# Fitting a minibinder to a pyrin domain-containing protein

A phenylalanine on a loop, right beside an aspartate, stands out in a site rich in charged side chains. Nearby helices add valines, lysines and a run of acidic residues. This surface belongs to the target, a pyrin domain-containing protein from Echeneis naucrates.

Target sequence: MAAPKEILLQKLQDLGKEEFETFKWYLQNQEDFQRIPKSQLENADRLITVDLMVRTYSRKFIEVAKVDLVKMNRNDLVEDLPDFSTQIREQTRNNHQTRRHL

Starting minibinder, 94 residues: SQEEKEEKLFKKYYQKVLELGKELLEGKKTPEEVKDEVVQILIKLPLRYWPYILYAYRKAMMKYYKKKGDEEEYKMWKKSAEKSKKKIKELEAQ

Modelled complex:
């Protein structure tokens, strides 16, 4: 949870001001996912925007971010975001070395 | 099984992306129309298949801008396609 939020924040920080406003515009106007109201986003910085996305989309917030980056033609950033559906790796005392692919 | 159903759906949509690429190069669809359809395909597939869809899409965009002689766009799309290819290699290695 925290690492995906931080990675998304880093990618939004890589966007210039106009690109970030475009990203927020897609969140307000998209049809593919729940829209975030303009009143919540118009004064949101990158950190607040990530928090809004997590609260609105729950475990799908990375999917939403990837779609918006594709729409913005920022395909260079898409693969830098993690893939929630494949992996949350817990390095604990549990013996999991063989259960995934071994 | 669910995994077999998802793989069958992926194969169907992968072919559709290849068809969109052909239509783009033939001038039957615009870059924006193809992008919109690719987005609709992505949201119907598990995330593990997205690199394959994006690779096919980016290869088509790469070819499109090469044909138009737009070197800057060609280079940007080529770089994006290489990122998808690298991600695919990582997924298939383990």
């Amino acid at each position: 949870m925290a690492a995906p939020k931080e990675i998304l924040l880093q990618k939004l920080q890589d966007l210039g001001k106009e690109e970030f406003e475009t990203f927020k515009w897609y969140l307000q106007n998209q049809e593919d996912f729940q829209r975030i109201p303009k009143s919540q986003l118009e004064n949101a910085d990158r950190l607040i925007t990530v928090d809004l996305m997590v609260r609105t989309y729950s475990r799908k917030f990375i999917e939403v971010a990837k779609v918006d980056l594709v729409k913005m033609n920022r395909n260079d950033l898409v693969e830098d975001l993690p893939d929630f559906s494949t992996q949350i790796r817990e390095q604990t005392r549990n013996n999991h070395q063989t259960r995934r692919h071994l | 099984s669910q995994e077999e159903k998802e793989e069958k759906l992926f194969k169907k949509y992968y072919q559709k992306v290849l068809e969109l690429g052909k239509e783009l190069l033939e001038g039957k669809k615009t870059p924006e129309e193809v992008k919109d359809e690719v987005v609709q395909i992505l949201i119907k597939l598990p995330l593990r298949y997205w690199p394959y869809i994006l690779y096919a899409y980016r290869k088509a965009m790469m070819k499109y801008y090469k044909k138009k002689g737009d070197e800057e766009e060609y280079k940007m799309w080529k770089k994006s396609a290489e990122k998808s290819k690298k991600k695919i290699k990582e997924l298939e290695a383990q």

All structures and binding outcomes here are computational estimates, and none has been measured. Each variant carries mutations in the binder and is compared with the parent sequence, meaning the best design so far.

## Helices 2 and 3 against the target

Is W50H a better binder, a worse one, or equivalent? It is predicted to be far worse. On binder helix 3, W50 lies against target E63, K66 and V67. Histidine offers a smaller, more polar ring that probably cannot cover the valine and the carbon stems of its charged neighbours, and the variant has no reliable modelled position on the target.

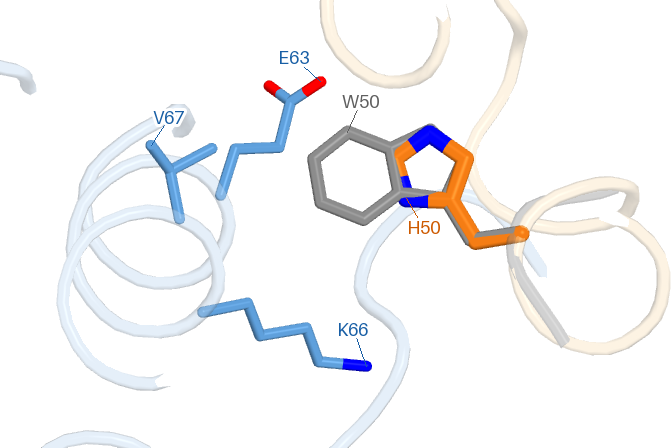
W50H is laid onto the earlier design's pose, with the old side chain in gray, the new one in orange and target E63, K66 and V67 in blue. Throughout, dashed lines are the polar contacts of just the one model drawn; the description keeps to bonds found in a majority of the models.

Does K35H strengthen, weaken or preserve binding? It weakens it greatly, by this estimate. From binder helix 2, K35 rests on target V70 and K71 and hydrogen bonds to the K71 backbone. With histidine the binder's placement becomes uncertain, perhaps because a rigid, polar ring fits poorly where a flexible carbon chain lay.

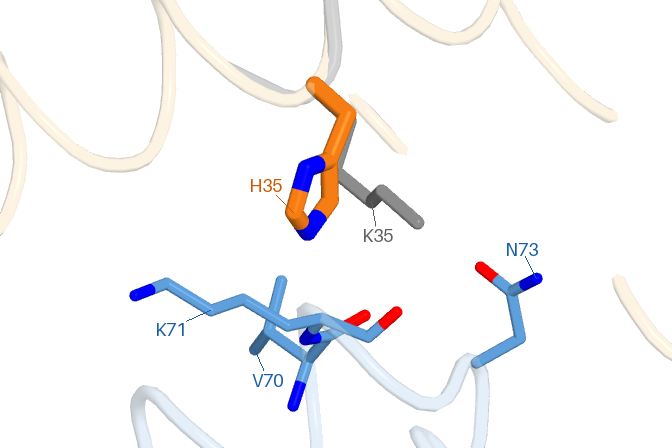
K35H is overlaid on the earlier pose beside target V70, K71 and N73.

Does Q40L give the target a stronger partner than the parent sequence? No, the prediction is a much weaker one. Q40, on binder helix 2, hydrogen bonds to target D32 in a loop. Leucine cannot make that bond and would put hydrocarbon beside a charge, which may explain why no convincing complex emerges.

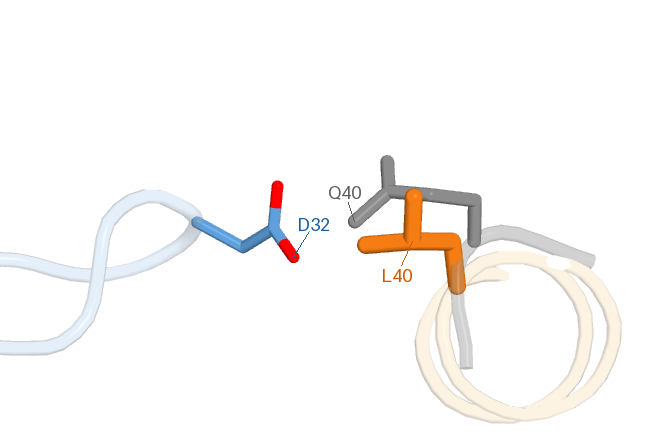
Q40L is shown with target D32.

How does R58A compare: better, worse or equivalent? It is computed to be a far better binder, and it becomes the parent sequence. R58, on binder helix 3, leans on target N75, hydrogen bonds to its side chain and backbone, and forms a salt bridge with target E79. Alanine makes no lasting contact, so the contacts do not explain the gain. Possibly the bulky arginine costs more to accommodate than its bonds repay.

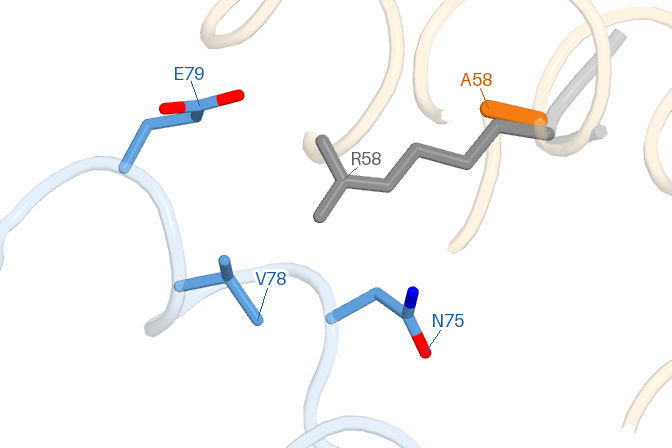
R58A appears opposite target N75, V78 and E79.

Is binding strengthened, weakened or preserved by R48K? It is preserved, in the prediction, and the parent sequence keeps R48. Neither side chain engages the target steadily from this helix 3 position, so exchanging one positive charge for another seems to matter little.

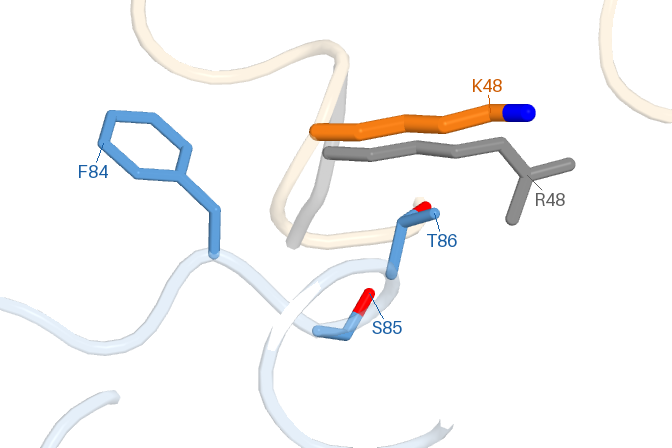
R48K is drawn with target F84, S85 and T86.

Do L42Q and I43T together make a stronger partner? No, a far weaker one is expected. On binder helix 2, L42 grazes target V70, while I43 sits against target D32 and F33. Both replacements are more polar, and the variant cannot be placed with confidence. Loss of a nonpolar patch is a plausible cause, though neither mutation can be blamed alone.

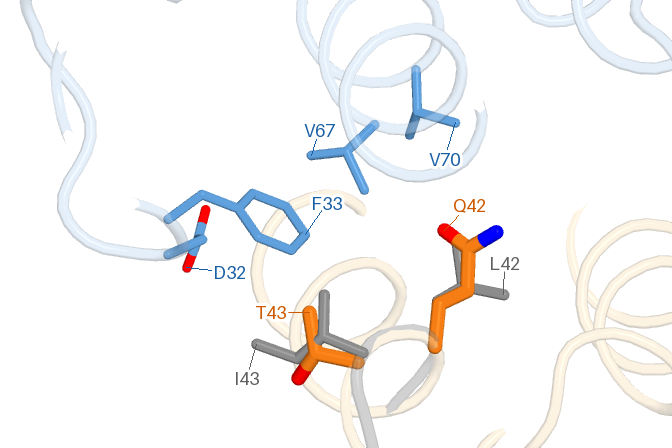
L42Q and I43T are superimposed on the earlier pose near target D32, F33, V67 and V70.

## Along the target's helices and adjoining loops

Is K79G better, worse or equivalent as a binder? It is modelled as equivalent and is not carried forward. Glycine removes the contact between K79, on binder helix 4, and target D76, and binder L47 also parts from target D83. Both contacts appear dispensable here.

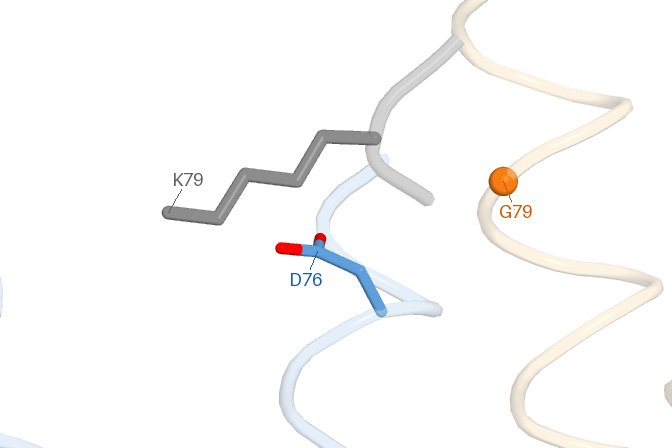
K79G is shown next to target D76.

Would V39P strengthen, weaken or preserve binding? It weakens it sharply, by this estimate. Binder V39 touches target K71, and proline touches both V70 and K71, while binder K83 gains contact with target D76. However, binder K35 loses its packing against target V70 and its hydrogen bonds to target N73 and the K71 backbone. Proline lacks the backbone hydrogen that a helix needs, so it may distort helix 2 a turn away from K35.

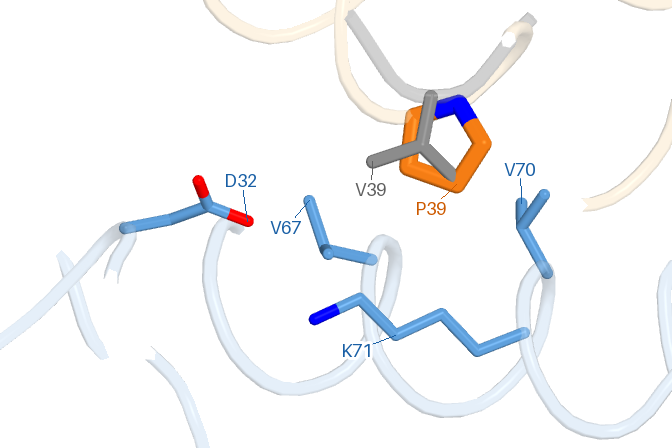
V39P is seen among target D32, V67, V70 and K71.

Does the target gain a stronger partner from K35E with L42Y? No, the computed partner is much weaker, with no dependable pose. Glutamate cannot donate the hydrogen bonds that binder K35 gives to target K71 and N73, and tyrosine adds bulk where binder L42 only skims target V70. Either change could be responsible.

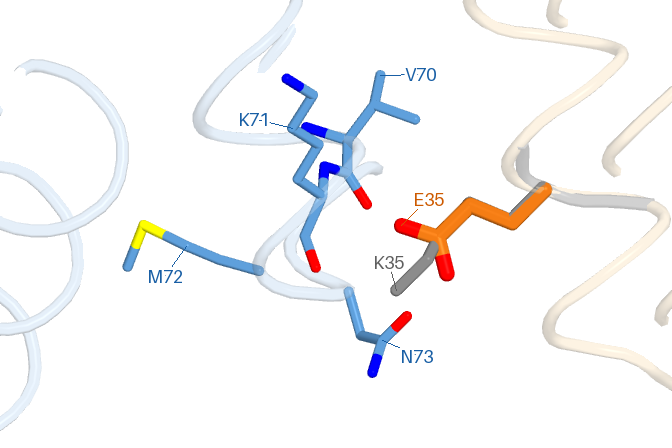
K35E is laid onto the earlier pose by target V70, K71, M72 and N73.

Does L47E make a better, worse or equivalent binder? A worse one, according to the prediction. L47, on binder helix 3, nestles against target E63, D83 and F84. With glutamate the binder takes a different pose, in which the new side chain touches target F84 and hydrogen bonds to target Q87. Repulsion from the acidic E63 and D83 is a likely reason for the move.

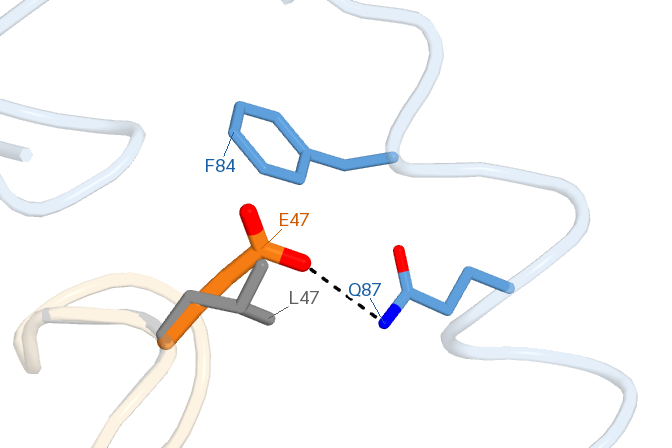
L47E is shown with target F84 and Q87, the old binder laid onto the new pose.

Does W77Q strengthen binding, weaken it or preserve it? It preserves it, as estimated, and the parent sequence stays unchanged. W77, on binder helix 4, rests on target N75, whereas glutamine finds no steady partner. Binder S84 also loses its hydrogen bond to target E79. In possible compensation, binder L54 meets target V78 and binder K79 forms a salt bridge with target D76.

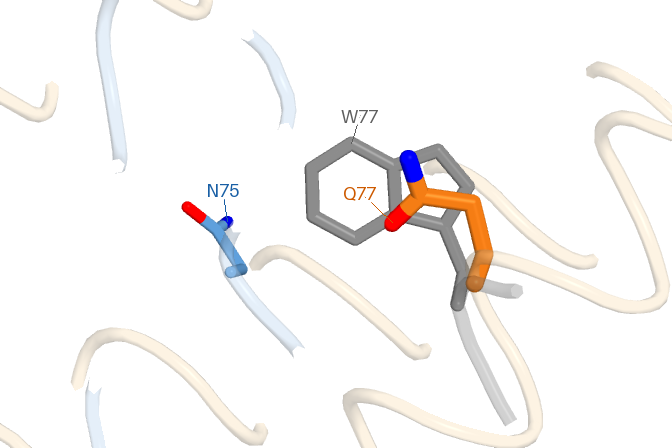
W77Q is drawn beside target N75.

Do L47M and S80H give the target a stronger partner? Yes, a stronger one is predicted, and both mutations join R58A in the parent sequence. Binder M47 keeps leucine's contacts with target E63 and D83 and trades F84 for K66. On binder helix 4, S80 touches target N75 and hydrogen bonds to the D76 backbone, while H80 lies against both residues.

Elsewhere, binder L42 and I43 settle onto target V70 and V67 respectively, as binder K35 eases off V70 and binder W77 off target N75. A closer nonpolar fit along helix 2 may underlie the gain, but the credit cannot be divided between the two mutations.

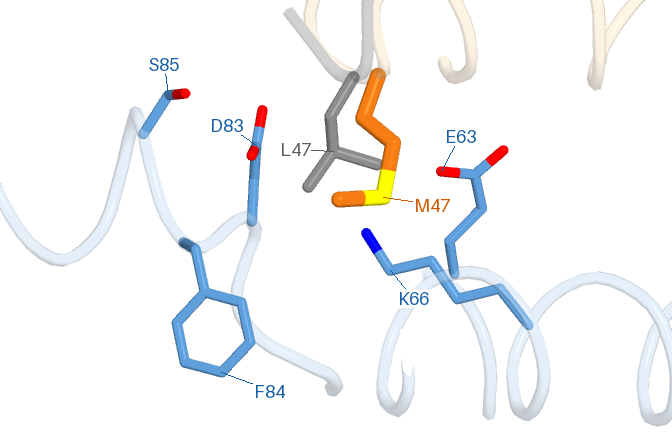
L47M appears with target E63, K66, D83, F84 and S85.

## Around target V70

Is the K35D variant better, worse or equivalent? It is far worse in predicted binding. Binder K35 lies on target K71 and hydrogen bonds to its backbone and to target N73. With aspartate the binder adopts another pose, where D35 forms a salt bridge with target R59 and rests on target R93, hydrogen bonding to its backbone. A short acid seems ill suited to the original spot, which presents a backbone oxygen.

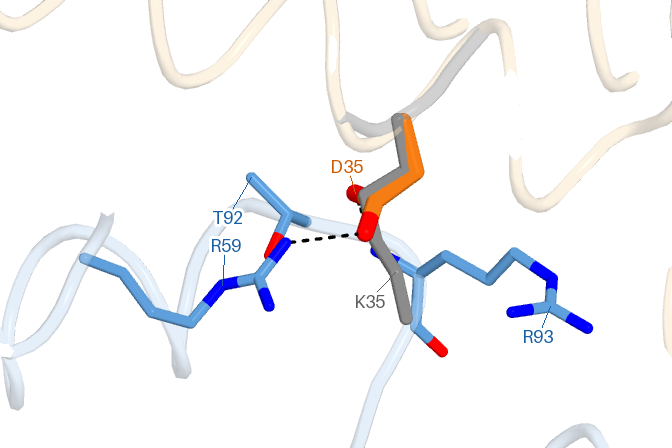
K35D is shown with target R59, T92 and R93, the old binder overlaid on the new pose.

Does L54Q strengthen, weaken or preserve the interaction? It weakens it greatly, by this estimate. At this helix 3 position, leucine and glutamine alike only brush target V70, N75, V78 and E79. The visible losses lie elsewhere: binder K35 gives up its hydrogen bond to target N73, and binder I43 leaves target V67. A polar amide near the target's valines may unsettle the way the whole binder sits.

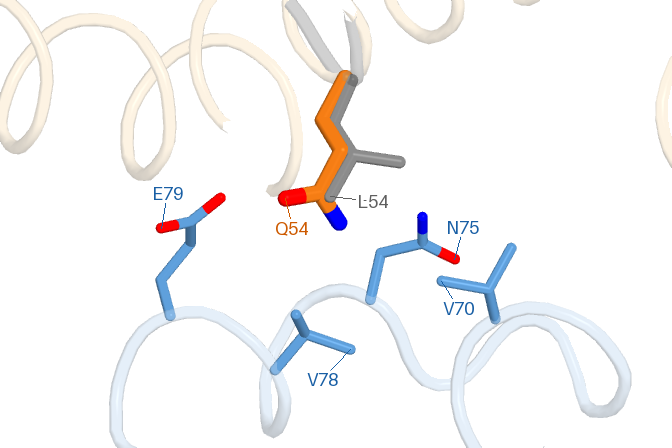
L54Q faces target V70, N75, V78 and E79.

Is K35L with W77K a stronger partner than the parent sequence? No, it is modelled as equivalent, and neither mutation is kept. Binder L35 lacks lysine's hydrogen bonds and only grazes target V70 and K71. Binder K77 hydrogen bonds to target N73, which W77 touches lightly along with N75. Binder M76 and H80 also close onto N73, and binder L54 onto target V70, while binder L42 and I43 lose their hold on the target's valines. The new contacts may offset the lost ones, so leucine at 35 might not be tolerated alone.

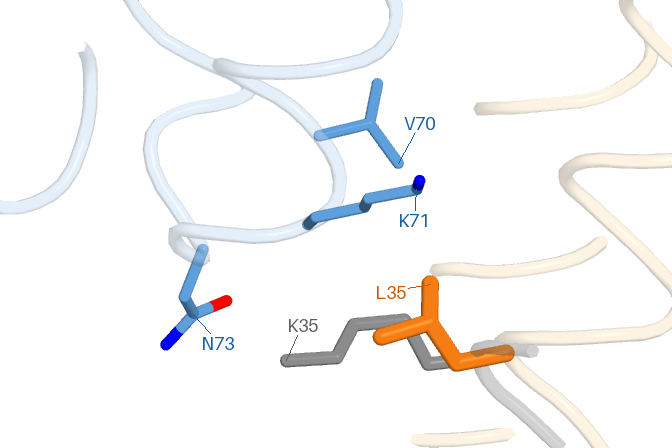
K35L is drawn against target V70, K71 and N73.

## Helix 4 near target E79 and T86

Is L91F a better, worse or equivalent binder? Equivalent, in the prediction, so L91 stays. Neither leucine nor phenylalanine makes lasting contact with the target from this far along binder helix 4, and the larger ring apparently has nothing to cover.

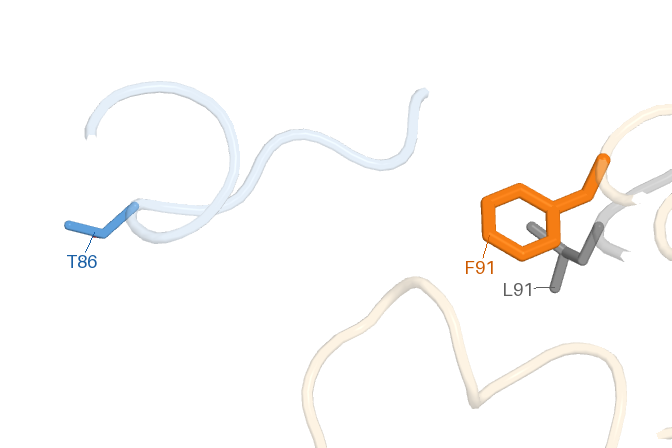
L91F is shown with target T86.

Would L91M strengthen, weaken or preserve binding? It is expected to preserve it, and the parent sequence again stands. Methionine is more flexible but also fails to engage the target steadily, which fits a position outside the working interface.

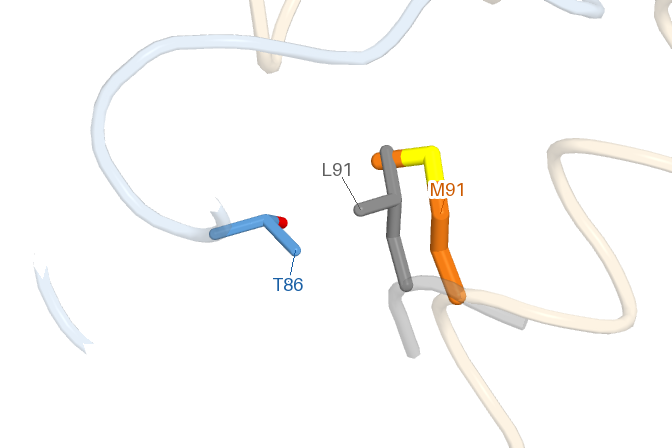
L91M is shown with target T86.

Do K87F and L91I provide a stronger partner? No, the computed partner is weaker. Binder K87 makes only glancing contact with target E79, whereas F87 presses against it, and binder position 91 remains unengaged. Replacing a positive charge with a nonpolar ring beside an acid is the likelier cause, given the tolerance seen at 91, although neither mutation is tested alone.

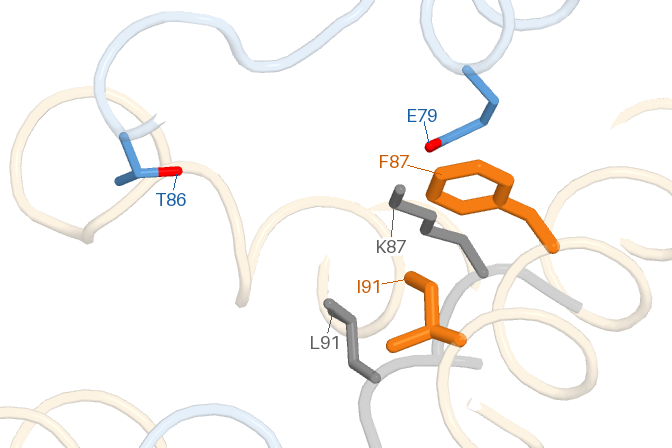
K87F and L91I appear with target E79 and T86.

Is S84R with Q94R better, worse or equivalent? It is predicted to bind far worse, and its placement on the target is uncertain. Binder S84 hydrogen bonds to target E79, while Q94, at the binder's tail, has no regular contact. Arginine suits an acidic patch in charge but may be too large for the serine's space. The pairing leaves that explanation unconfirmed.

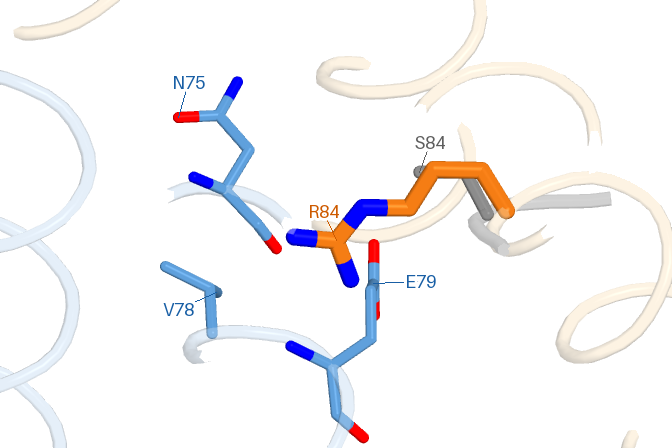
S84R is laid onto the earlier pose near target N75, V78 and E79.

## The interface as a whole

The best design carries L47M, R58A and S80H. It is predicted to bind far better than the starting design, and its interface is modelled with confidence.

Final sequence: SQEEKEEKLFKKYYQKVLELGKELLEGKKTPEEVKDEVVQILIKLPMRYWPYILYAYAKAMMKYYKKKGDEEEYKMWKKHAEKSKKKIKELEAQ

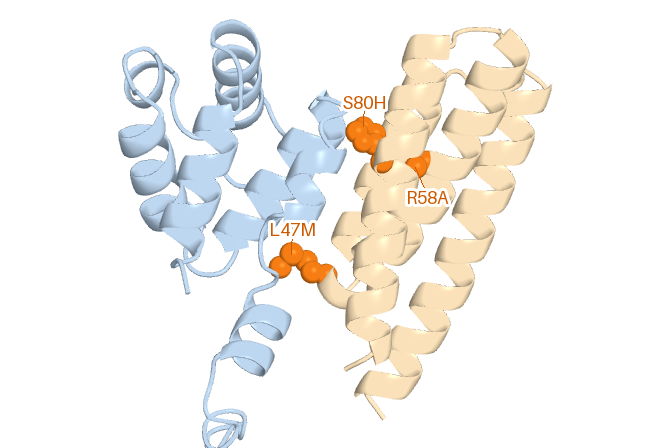
The final complex is shown with the target in pale blue, the binder in pale orange and the side chains changed by L47M, R58A and S80H as orange spheres.

The predictions favor a nonpolar binder face with polar partners at its edges. On helix 2, V39, L42 and I43 cover target K71, V70, V67 and the loop at D32 and F33. On helix 3, the large ring of W50 spans target E63, K66 and V67, and leucine is preferred to glutamine at 54 despite its light contact. Binder Q40 supplies a hydrogen bond to target D32, and binder K35 does so to target N73 and the K71 backbone. The only replacement tolerated at 35 is leucine, in the company of W77K.

Facing the target's stretch from N75 to D80, the predictions favor a small alanine over arginine at binder position 58, along with a serine at 84 that bonds to target E79. Binder K83, never varied, forms a salt bridge with target D80, and binder K87 appears worth keeping. Methionine at 47 and histidine at 80 are favored as a pair, while positions 48, 77, 79 and 91 accept the single mutations tried.

The predictions argue against acids at binder positions 35 and 47, histidine at 35 or 50, proline at 39 and leucine at 40. With less certainty, because the mutations come in pairs, they also disfavor polar side chains at 42 and 43, a bulky one at 84 and an aromatic ring at 87.